Scientist: The target is a response regulator receiver domain-containing protein from the Rhizobium/Agrobacterium group.

Target sequence: MENLKPCQKVLIVEDQYLIAMMIEDAVISAGFDVCGMAACRQDAVDLFDETDIALVDVNLRDSKTGPDIGAELAAAGKTVIFMTGNPE

Starting binder: MSKRRKILALLLAILRKNIKVTLWITIKQKDNITELTFKNDDDDSDDDDDDDDDDDDDLEDIAAVYAEQALMKYIAVKKVLKIIKKKKQ

Predicted complex (target, then binder):
Amino acid sequence: MENLKPCQKVLIVEDQYLIAMMIEDAVISAGFDVCGMAACRQDAVDLFDETDIALVDVNLRDSKTGPDIGAELAAAGKTVIFMTGNPE
Amino acid sequence: MSKRRKILALLLAILRKNIKVTLWITIKQKDNITELTFKNDDDDSDDDDDDDDDDDDDLEDIAAVYAEQALMKYIAVKKVLKIIKKKKQ
């Protein structure tokens, strides 16, 4: 009997593709699975049901898209991690 | 290991050797929301204000900022996810 805990699935919300690929590597290295990468709201919404944890970059080119996606996922009870490289 | 992952691993190794990053990472958790804040500690760049004479190639400046952001996000994401995984055990 394998002693495996199901991997939680991480949605990466990032519009810079190379950065999203590096984040994906970090996620897998931490022992999680990646359900997808989304650069816009529409792609993220398509993945909501598969998502356990949303890793959301608030520094997207559209500054409202990240916070909006995160708020919707949090309202749905998903774990949301907002990434900000610019403290208040 | 796929070719994509090998390329990413080499890029990360090069970035870690060529970009010195000392991160301050703050994790604020409230309910199911985690705010991950990170910034690079500016090391002692305390007298090189010679930014006036070069018509710098904006591409090189953009690439340097991009590489630093990518490394910072990689490190911060890895740390926060390990903390979340540890709490669930």

Colleague: All structures and binding effects here are model predictions, so experiments might show something different.

Scientist: Rank the binder carrying p.Phe38Gln and p.Tyr66Val against the starting design: which binds more strongly?

Colleague: The starting design, by prediction. Its Phe38 lies against target Met83, Thr84 and Gly85, while its Tyr66 meets target Gln16, Leu18 and Ile19. The candidate has no reliable pose. Losing aromatic surface may be the cause, but the edits cannot be separated.

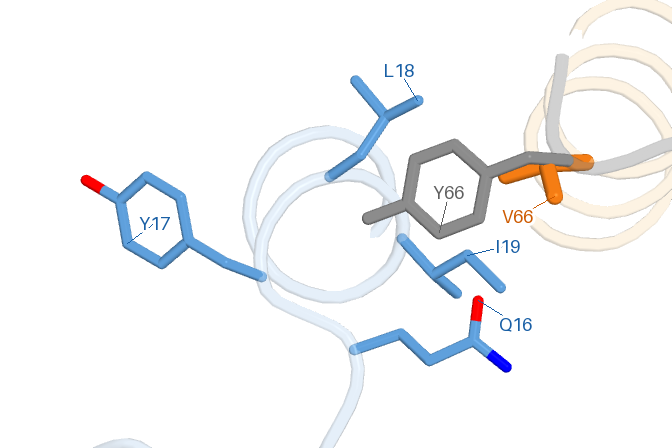
The p.Tyr66Val edit beside target Gln16, Leu18 and Ile19, with the old side chain gray, the new one orange and target residues blue. In every panel, a dashed line is a polar contact in that particular model; a bond that most other predictions lack is treated as absent in the text.

Scientist: What would you expect from p.Val77Met with p.Leu81Asp?

Colleague: Expect much weaker binding. In the binder's second helix, Val77 touches target Ile23, Ala26 and Leu55, and Leu81 rests on target Val27, Ala30 and Phe32. No convincing complex emerges after the edits, plausibly because aspartate brings a charge to a nonpolar patch.

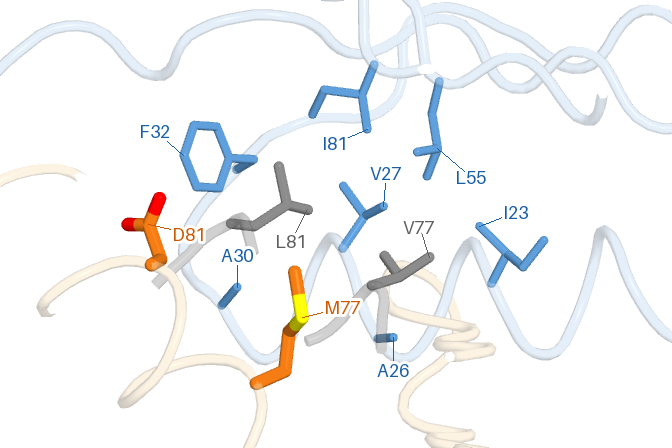
The p.Val77Met and p.Leu81Asp edits, overlaid on the earlier pose near target Ile23, Ala26, Val27 and Phe32.

Scientist: How do p.Arg4Leu and p.Leu81Ile look for binding?

Colleague: Unremarkable, with predicted binding about the same. Binder Leu4 touches target Met21, as arginine did. Binder Ile81 loses target Val27 but keeps Ala30 and Phe32, which seems enough hydrophobic contact in this setting. Neither edit is kept.

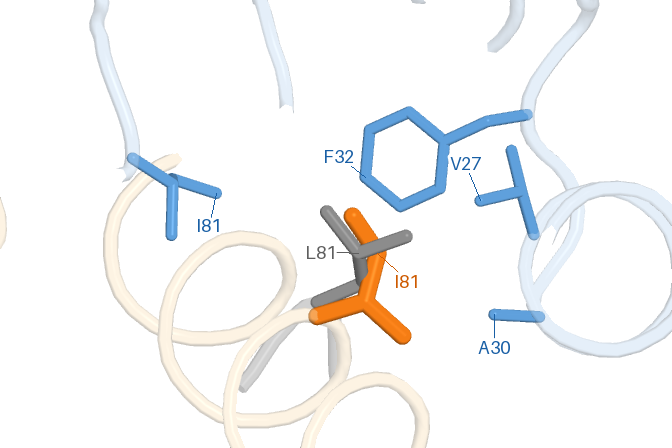
The p.Leu81Ile edit beside target Val27, Ala30 and Phe32.

Scientist: Evaluate the effect of p.Lys73Tyr and p.Val77Thr on affinity.

Colleague: Predicted affinity increases, making this the current lead. Binder Lys73 formed salt bridges with target Glu14 and Asp57. Tyrosine instead hydrogen-bonds to Asp57 and nestles against target Ile19, Ile23 and Met83, while binder Thr77 retains only target Ala26. A ring with a polar tip seems suited to this mixed surface, though neither edit is assessed alone.

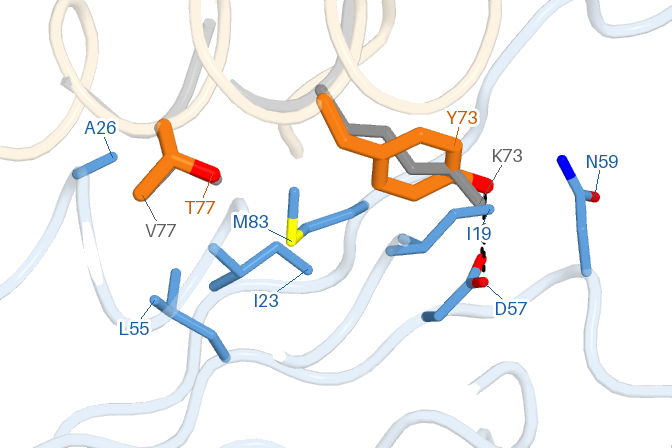
The p.Lys73Tyr and p.Val77Thr edits among target Ile19, Ile23, Ala26, Asp57 and Met83.

Scientist: Do p.Arg5Glu and p.Lys78Met improve recognition of the target?

Colleague: No, modelled recognition is essentially unaffected, so the current lead stays. Glutamate removes binder Arg5's salt bridge to target Glu24. Methionine extends binder position 78's reach from target Ala26 to Ser29 and Ala30 as well. The effects may cancel, or both may be small.

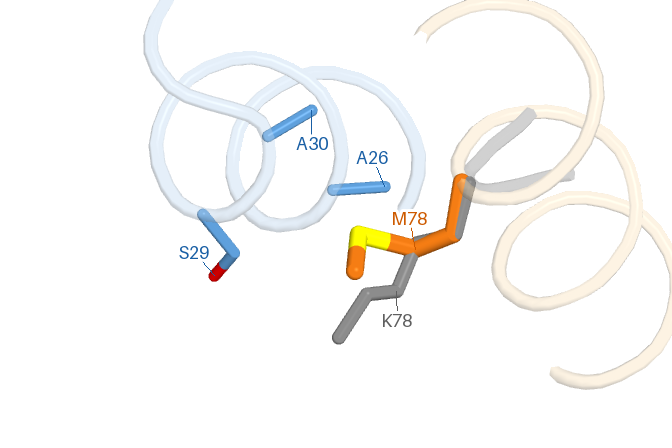
The p.Lys78Met edit beside target Ala26, Ser29 and Ala30.

Scientist: Say whether p.Thr34Ile with p.Phe38Ile hurts or helps.

Colleague: It hurts predicted binding. Both sit on the binder strand that pairs with a target strand. Ile34 preserves the backbone hydrogen bonds to target Val80 and Phe82. Ile38, however, loses phenylalanine's packing against target Met83 through Gly85 and its backbone bond to Asn86, so the missing ring is the likelier cause.

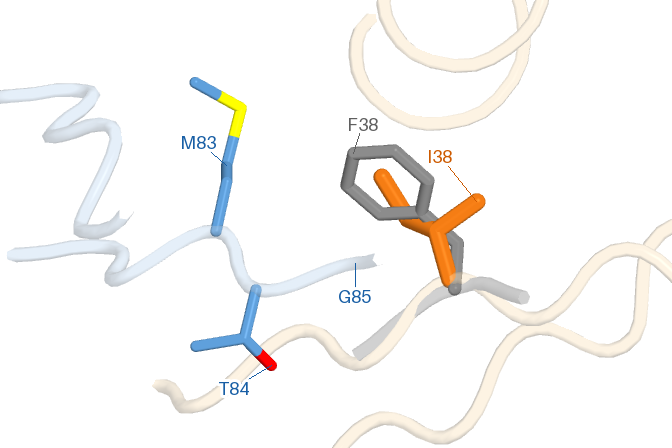
The p.Phe38Ile edit beside target Met83, Thr84 and Gly85.

Scientist: Which binds more strongly, the current lead or a candidate with p.Val80Arg and p.Lys85Asp?

Colleague: The current lead, by a wide computed margin. Its Val80 touches target Ile81, and its Lys85 lies on target Phe32 while hydrogen-bonding to the Ala30 backbone. The candidate cannot be placed reliably. Arginine may be too bulky and charged here, and aspartate lacks lysine's reach and donor group.

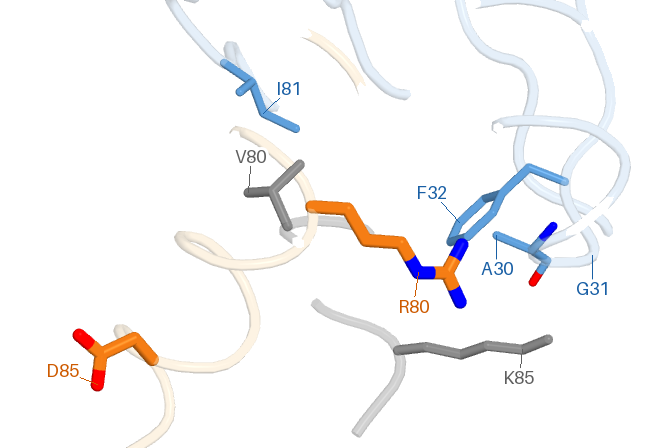
The p.Val80Arg and p.Lys85Asp edits, overlaid on the earlier pose near target Ala30, Phe32 and Ile81.

Scientist: What should I expect from p.Lys39Arg and p.Val80Met?

Colleague: Expect roughly unchanged binding, with neither edit kept. Binder residue 39 only grazes target Asn86 and Pro87 either way. Binder Met80 maintains valine's contact with target Ile81, suggesting room for a longer nonpolar side chain.

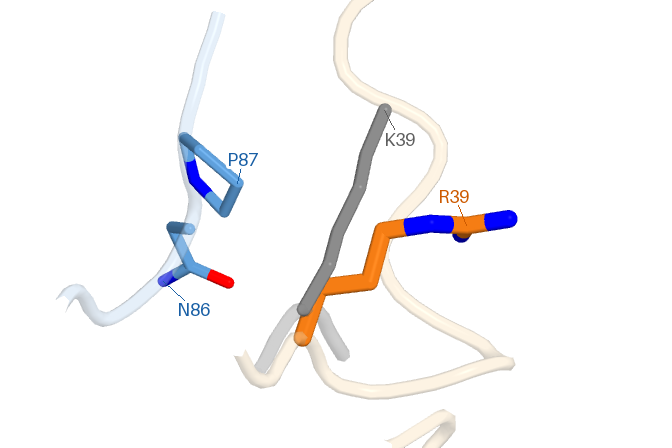
The p.Lys39Arg edit beside target Asn86 and Pro87.

Scientist: How does p.Asn32Tyr with p.Tyr73Ile look?

Colleague: Very poor; predicted binding deteriorates sharply, leaving no dependable pose. Asn32, in a binder loop, hydrogen-bonded to the target backbone at Ala74 and Lys78, and binder Tyr73 bonded to target Asp57. The edits remove both the compact amide and that hydroxyl, and either loss could matter.

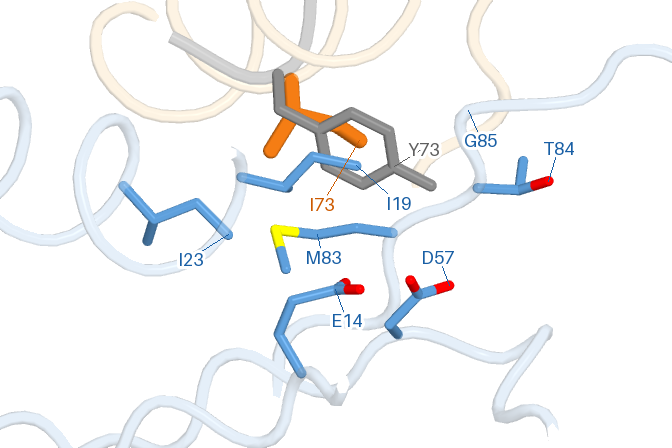
The p.Tyr73Ile edit among target Ile19, Ile23, Asp57 and Met83.

Scientist: What do p.Tyr74Leu and p.Leu81Ile do to affinity?

Colleague: Computed affinity decreases greatly, and the pose becomes uncertain. Binder Tyr74 covered target Met22, Asp25 and Ala26, while binder Leu81 met target Val27, Ala30 and Phe32. Since p.Leu81Ile was tolerated earlier, losing the tyrosine is the stronger suspect, although the surrounding sequence now differs.

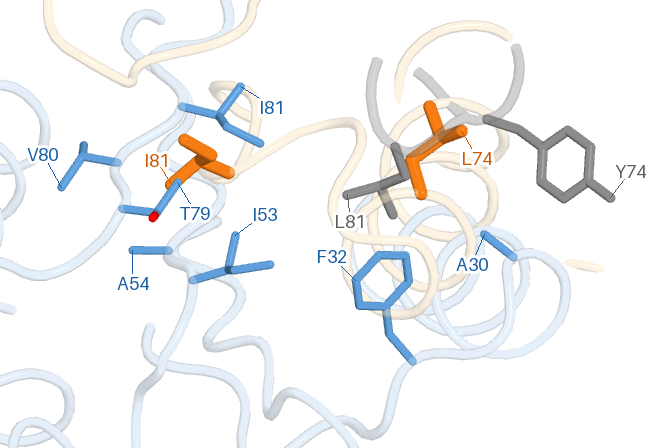
The p.Leu81Ile and p.Tyr74Leu edits, overlaid on the earlier pose with target Ala30, Phe32, Ile53 and Ile81.

Scientist: Does p.Tyr66Glu with p.Lys78Thr confer better recognition?

Colleague: No, predicted recognition stays about level, and the current lead stands. Binder Tyr66 rested on target Leu18, and binder Lys78 on target Ala26. Their replacements merely brush those residues, so these contacts appear dispensable in this design.

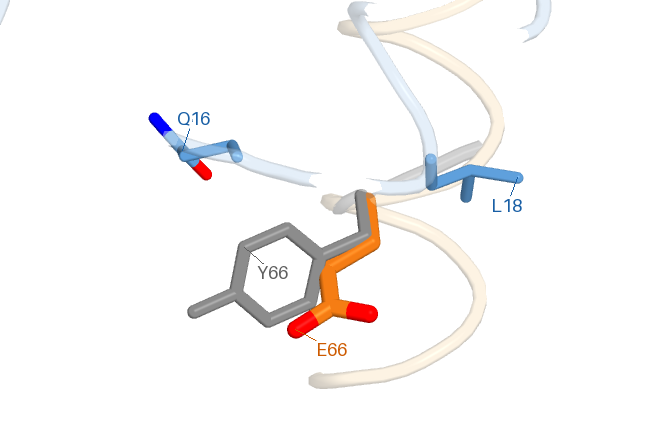
The p.Tyr66Glu edit beside target Gln16 and Leu18.

Scientist: Do p.Leu8Tyr and p.Thr37Leu hurt or help?

Colleague: They hurt binding, as modelled. Binder residue 8 trades target Met21 for Leu18 while keeping Met22, and binder residue 37 loses target Pro87. The pose shifts too: binder Thr22, Trp24 and Thr26 now pair with the target strand, and binder Asn32 loses its bonds to target Ala74 and Lys78. Which edit drives this is unclear.

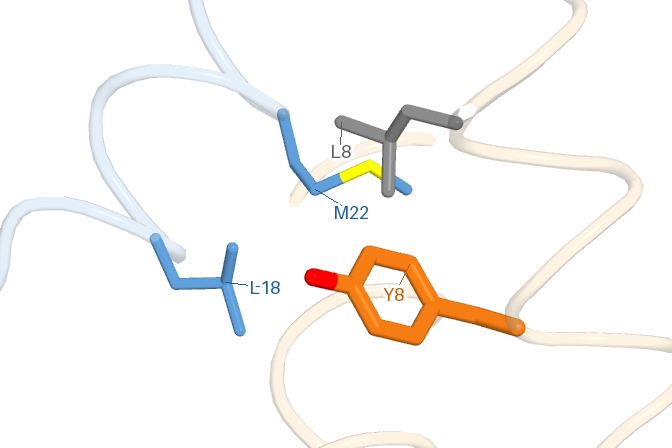
The p.Leu8Tyr edit near target Leu18 and Met22, with the old binder overlaid on the new pose.

Scientist: Rank p.Leu11Ala with p.Lys88Gln against the current lead.

Colleague: The candidate is predicted to bind far more strongly and becomes the current lead. Binder Leu11 had no persistent target contact in the previous lead, and alanine just skims target Leu18. Binder Gln88 hydrogen-bonds to target Gln8, as lysine did. Elsewhere, binder Leu8 and Leu12 move from target Met22 to Leu18, with Leu8 also reaching target Tyr17. Alanine may let the first helix settle differently, but the contacts don't explain so large a gain.

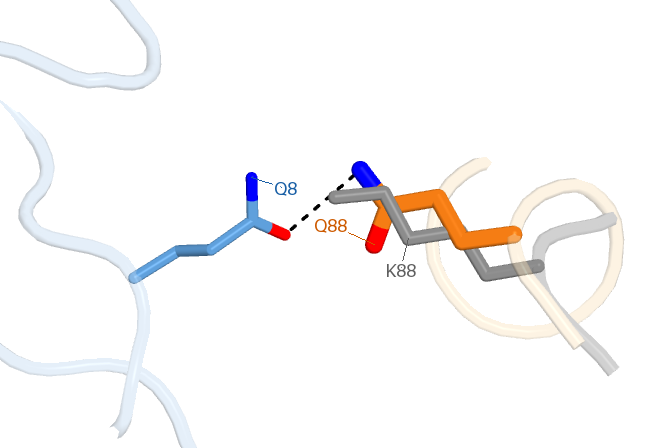
The p.Lys88Gln edit beside target Gln8.

Scientist: What would you expect with p.Asn32Leu and p.Leu81Arg?

Colleague: Expect far weaker binding, with no trustworthy pose. Leucine cannot reproduce binder Asn32's side-chain hydrogen bonds to target Ala74 and Lys78. Arginine puts a charge where binder Leu81 met target Val27, Ala30 and Phe32. Either mismatch could be responsible.

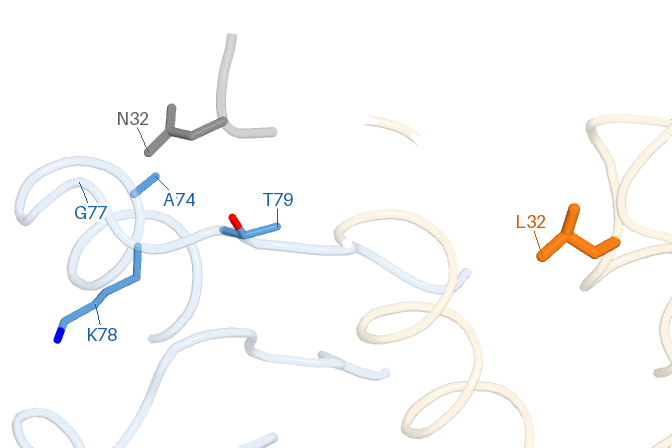
The p.Asn32Leu edit, overlaid on the earlier pose near target Ala74, Gly77 and Lys78.

Scientist: How do p.Thr34Met and p.Tyr66Asn look for binding?

Colleague: Very poor; computed binding falls steeply. Binder Met34 keeps the strand pairing and its contact with target Ile81. Binder Asn66 loses tyrosine's hydrogen bonds to the target backbone at Tyr17 and Leu18, and binder Leu8 and Leu12 come away from Leu18. Glutamate was tolerated at 66 earlier, so perhaps tyrosine matters more with the first helix repacked, though methionine may contribute.

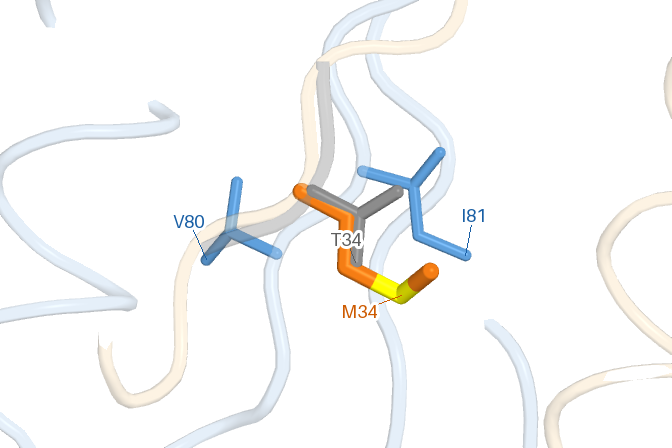
The p.Thr34Met edit beside target Val80 and Ile81.

Scientist: Evaluate p.Ile7Leu and p.Thr37Ile for affinity.

Colleague: There is no discernible effect on predicted affinity, and neither is kept. Binder residue 7 makes no lasting target contact in either form, and binder Ile37 rests on target Pro87 as threonine did. The similar branched shape may suffice.

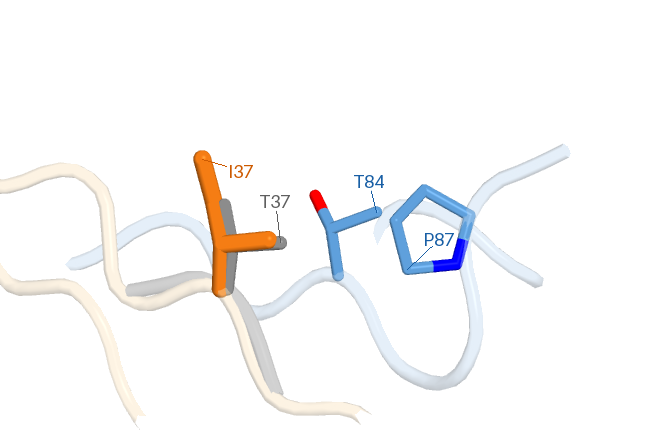
The p.Thr37Ile edit beside target Thr84 and Pro87.

Scientist: Do p.Phe38Ile and p.Lys39Arg improve recognition?

Colleague: No, modelled recognition worsens. Binder Ile38 again keeps its backbone bond to target Thr84 but loses the one to Asn86, along with the packing on Met83 through Gly85. Binder Arg39 hardly reaches target Pro87 and was tolerated before, which points to the loss of phenylalanine.

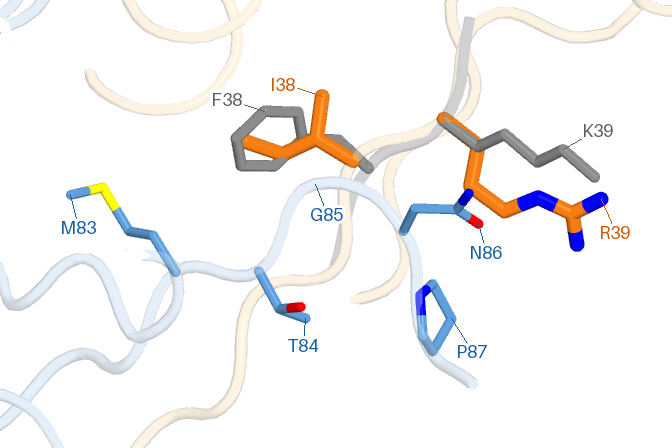
The p.Phe38Ile and p.Lys39Arg edits along target Met83 through Pro87.

Scientist: Which design is best overall?

Colleague: The one carrying p.Leu11Ala, p.Lys73Tyr, p.Val77Thr and p.Lys88Gln. It has a confidently modelled interface and is predicted to bind far better than the start.

Final sequence: MSKRRKILALALAILRKNIKVTLWITIKQKDNITELTFKNDDDDSDDDDDDDDDDDDDLEDIAAVYAEQALMYYIATKKVLKIIKKKQQ

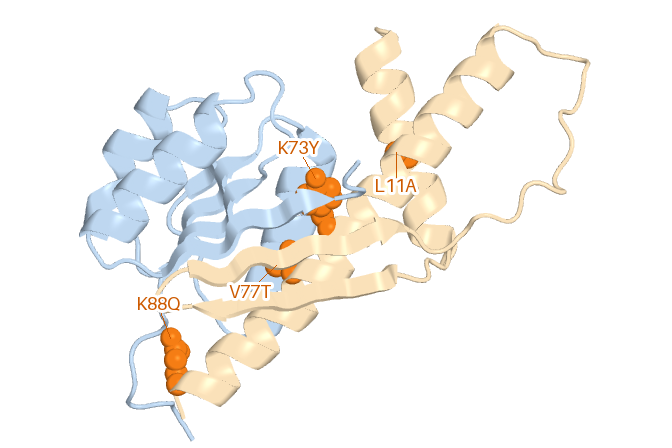
The final complex, with the target pale blue, the binder pale orange and side chains that differ from the start as orange spheres.

Scientist: So what does this target want from a binder?

Colleague: The predictions favor a strand whose residues 32 to 38 pair with the target backbone from Val80 to Asn86. At one end, binder Asn32 supplies a small hydrogen-bonding side chain. At the other, binder Phe38 lays a ring over target Met83 through Gly85.

On the binder's second helix, they favor Tyr73 reaching target Asp57 across nonpolar neighbors, in combination with Thr77, and Tyr74 covering target Met22 and Ala26. Binder positions 80 and 81 suit hydrophobic side chains, facing target Ile81 and Phe32 respectively, while binder Lys85 reaches the target backbone at Ala30. The binder's Ala11 and Gln88 are favored as a pair, with its Leu8, Leu12 and Tyr66 gathered around target Leu18.

The predictions argue against charges at binder positions 80 and 81, and against replacing its Asn32, Phe38, Tyr73, Tyr74 or, in the final design, Tyr66. Conservative edits at binder positions 7 and 39 appear to matter little. Every candidate changes two residues, so these preferences for single positions remain inferences.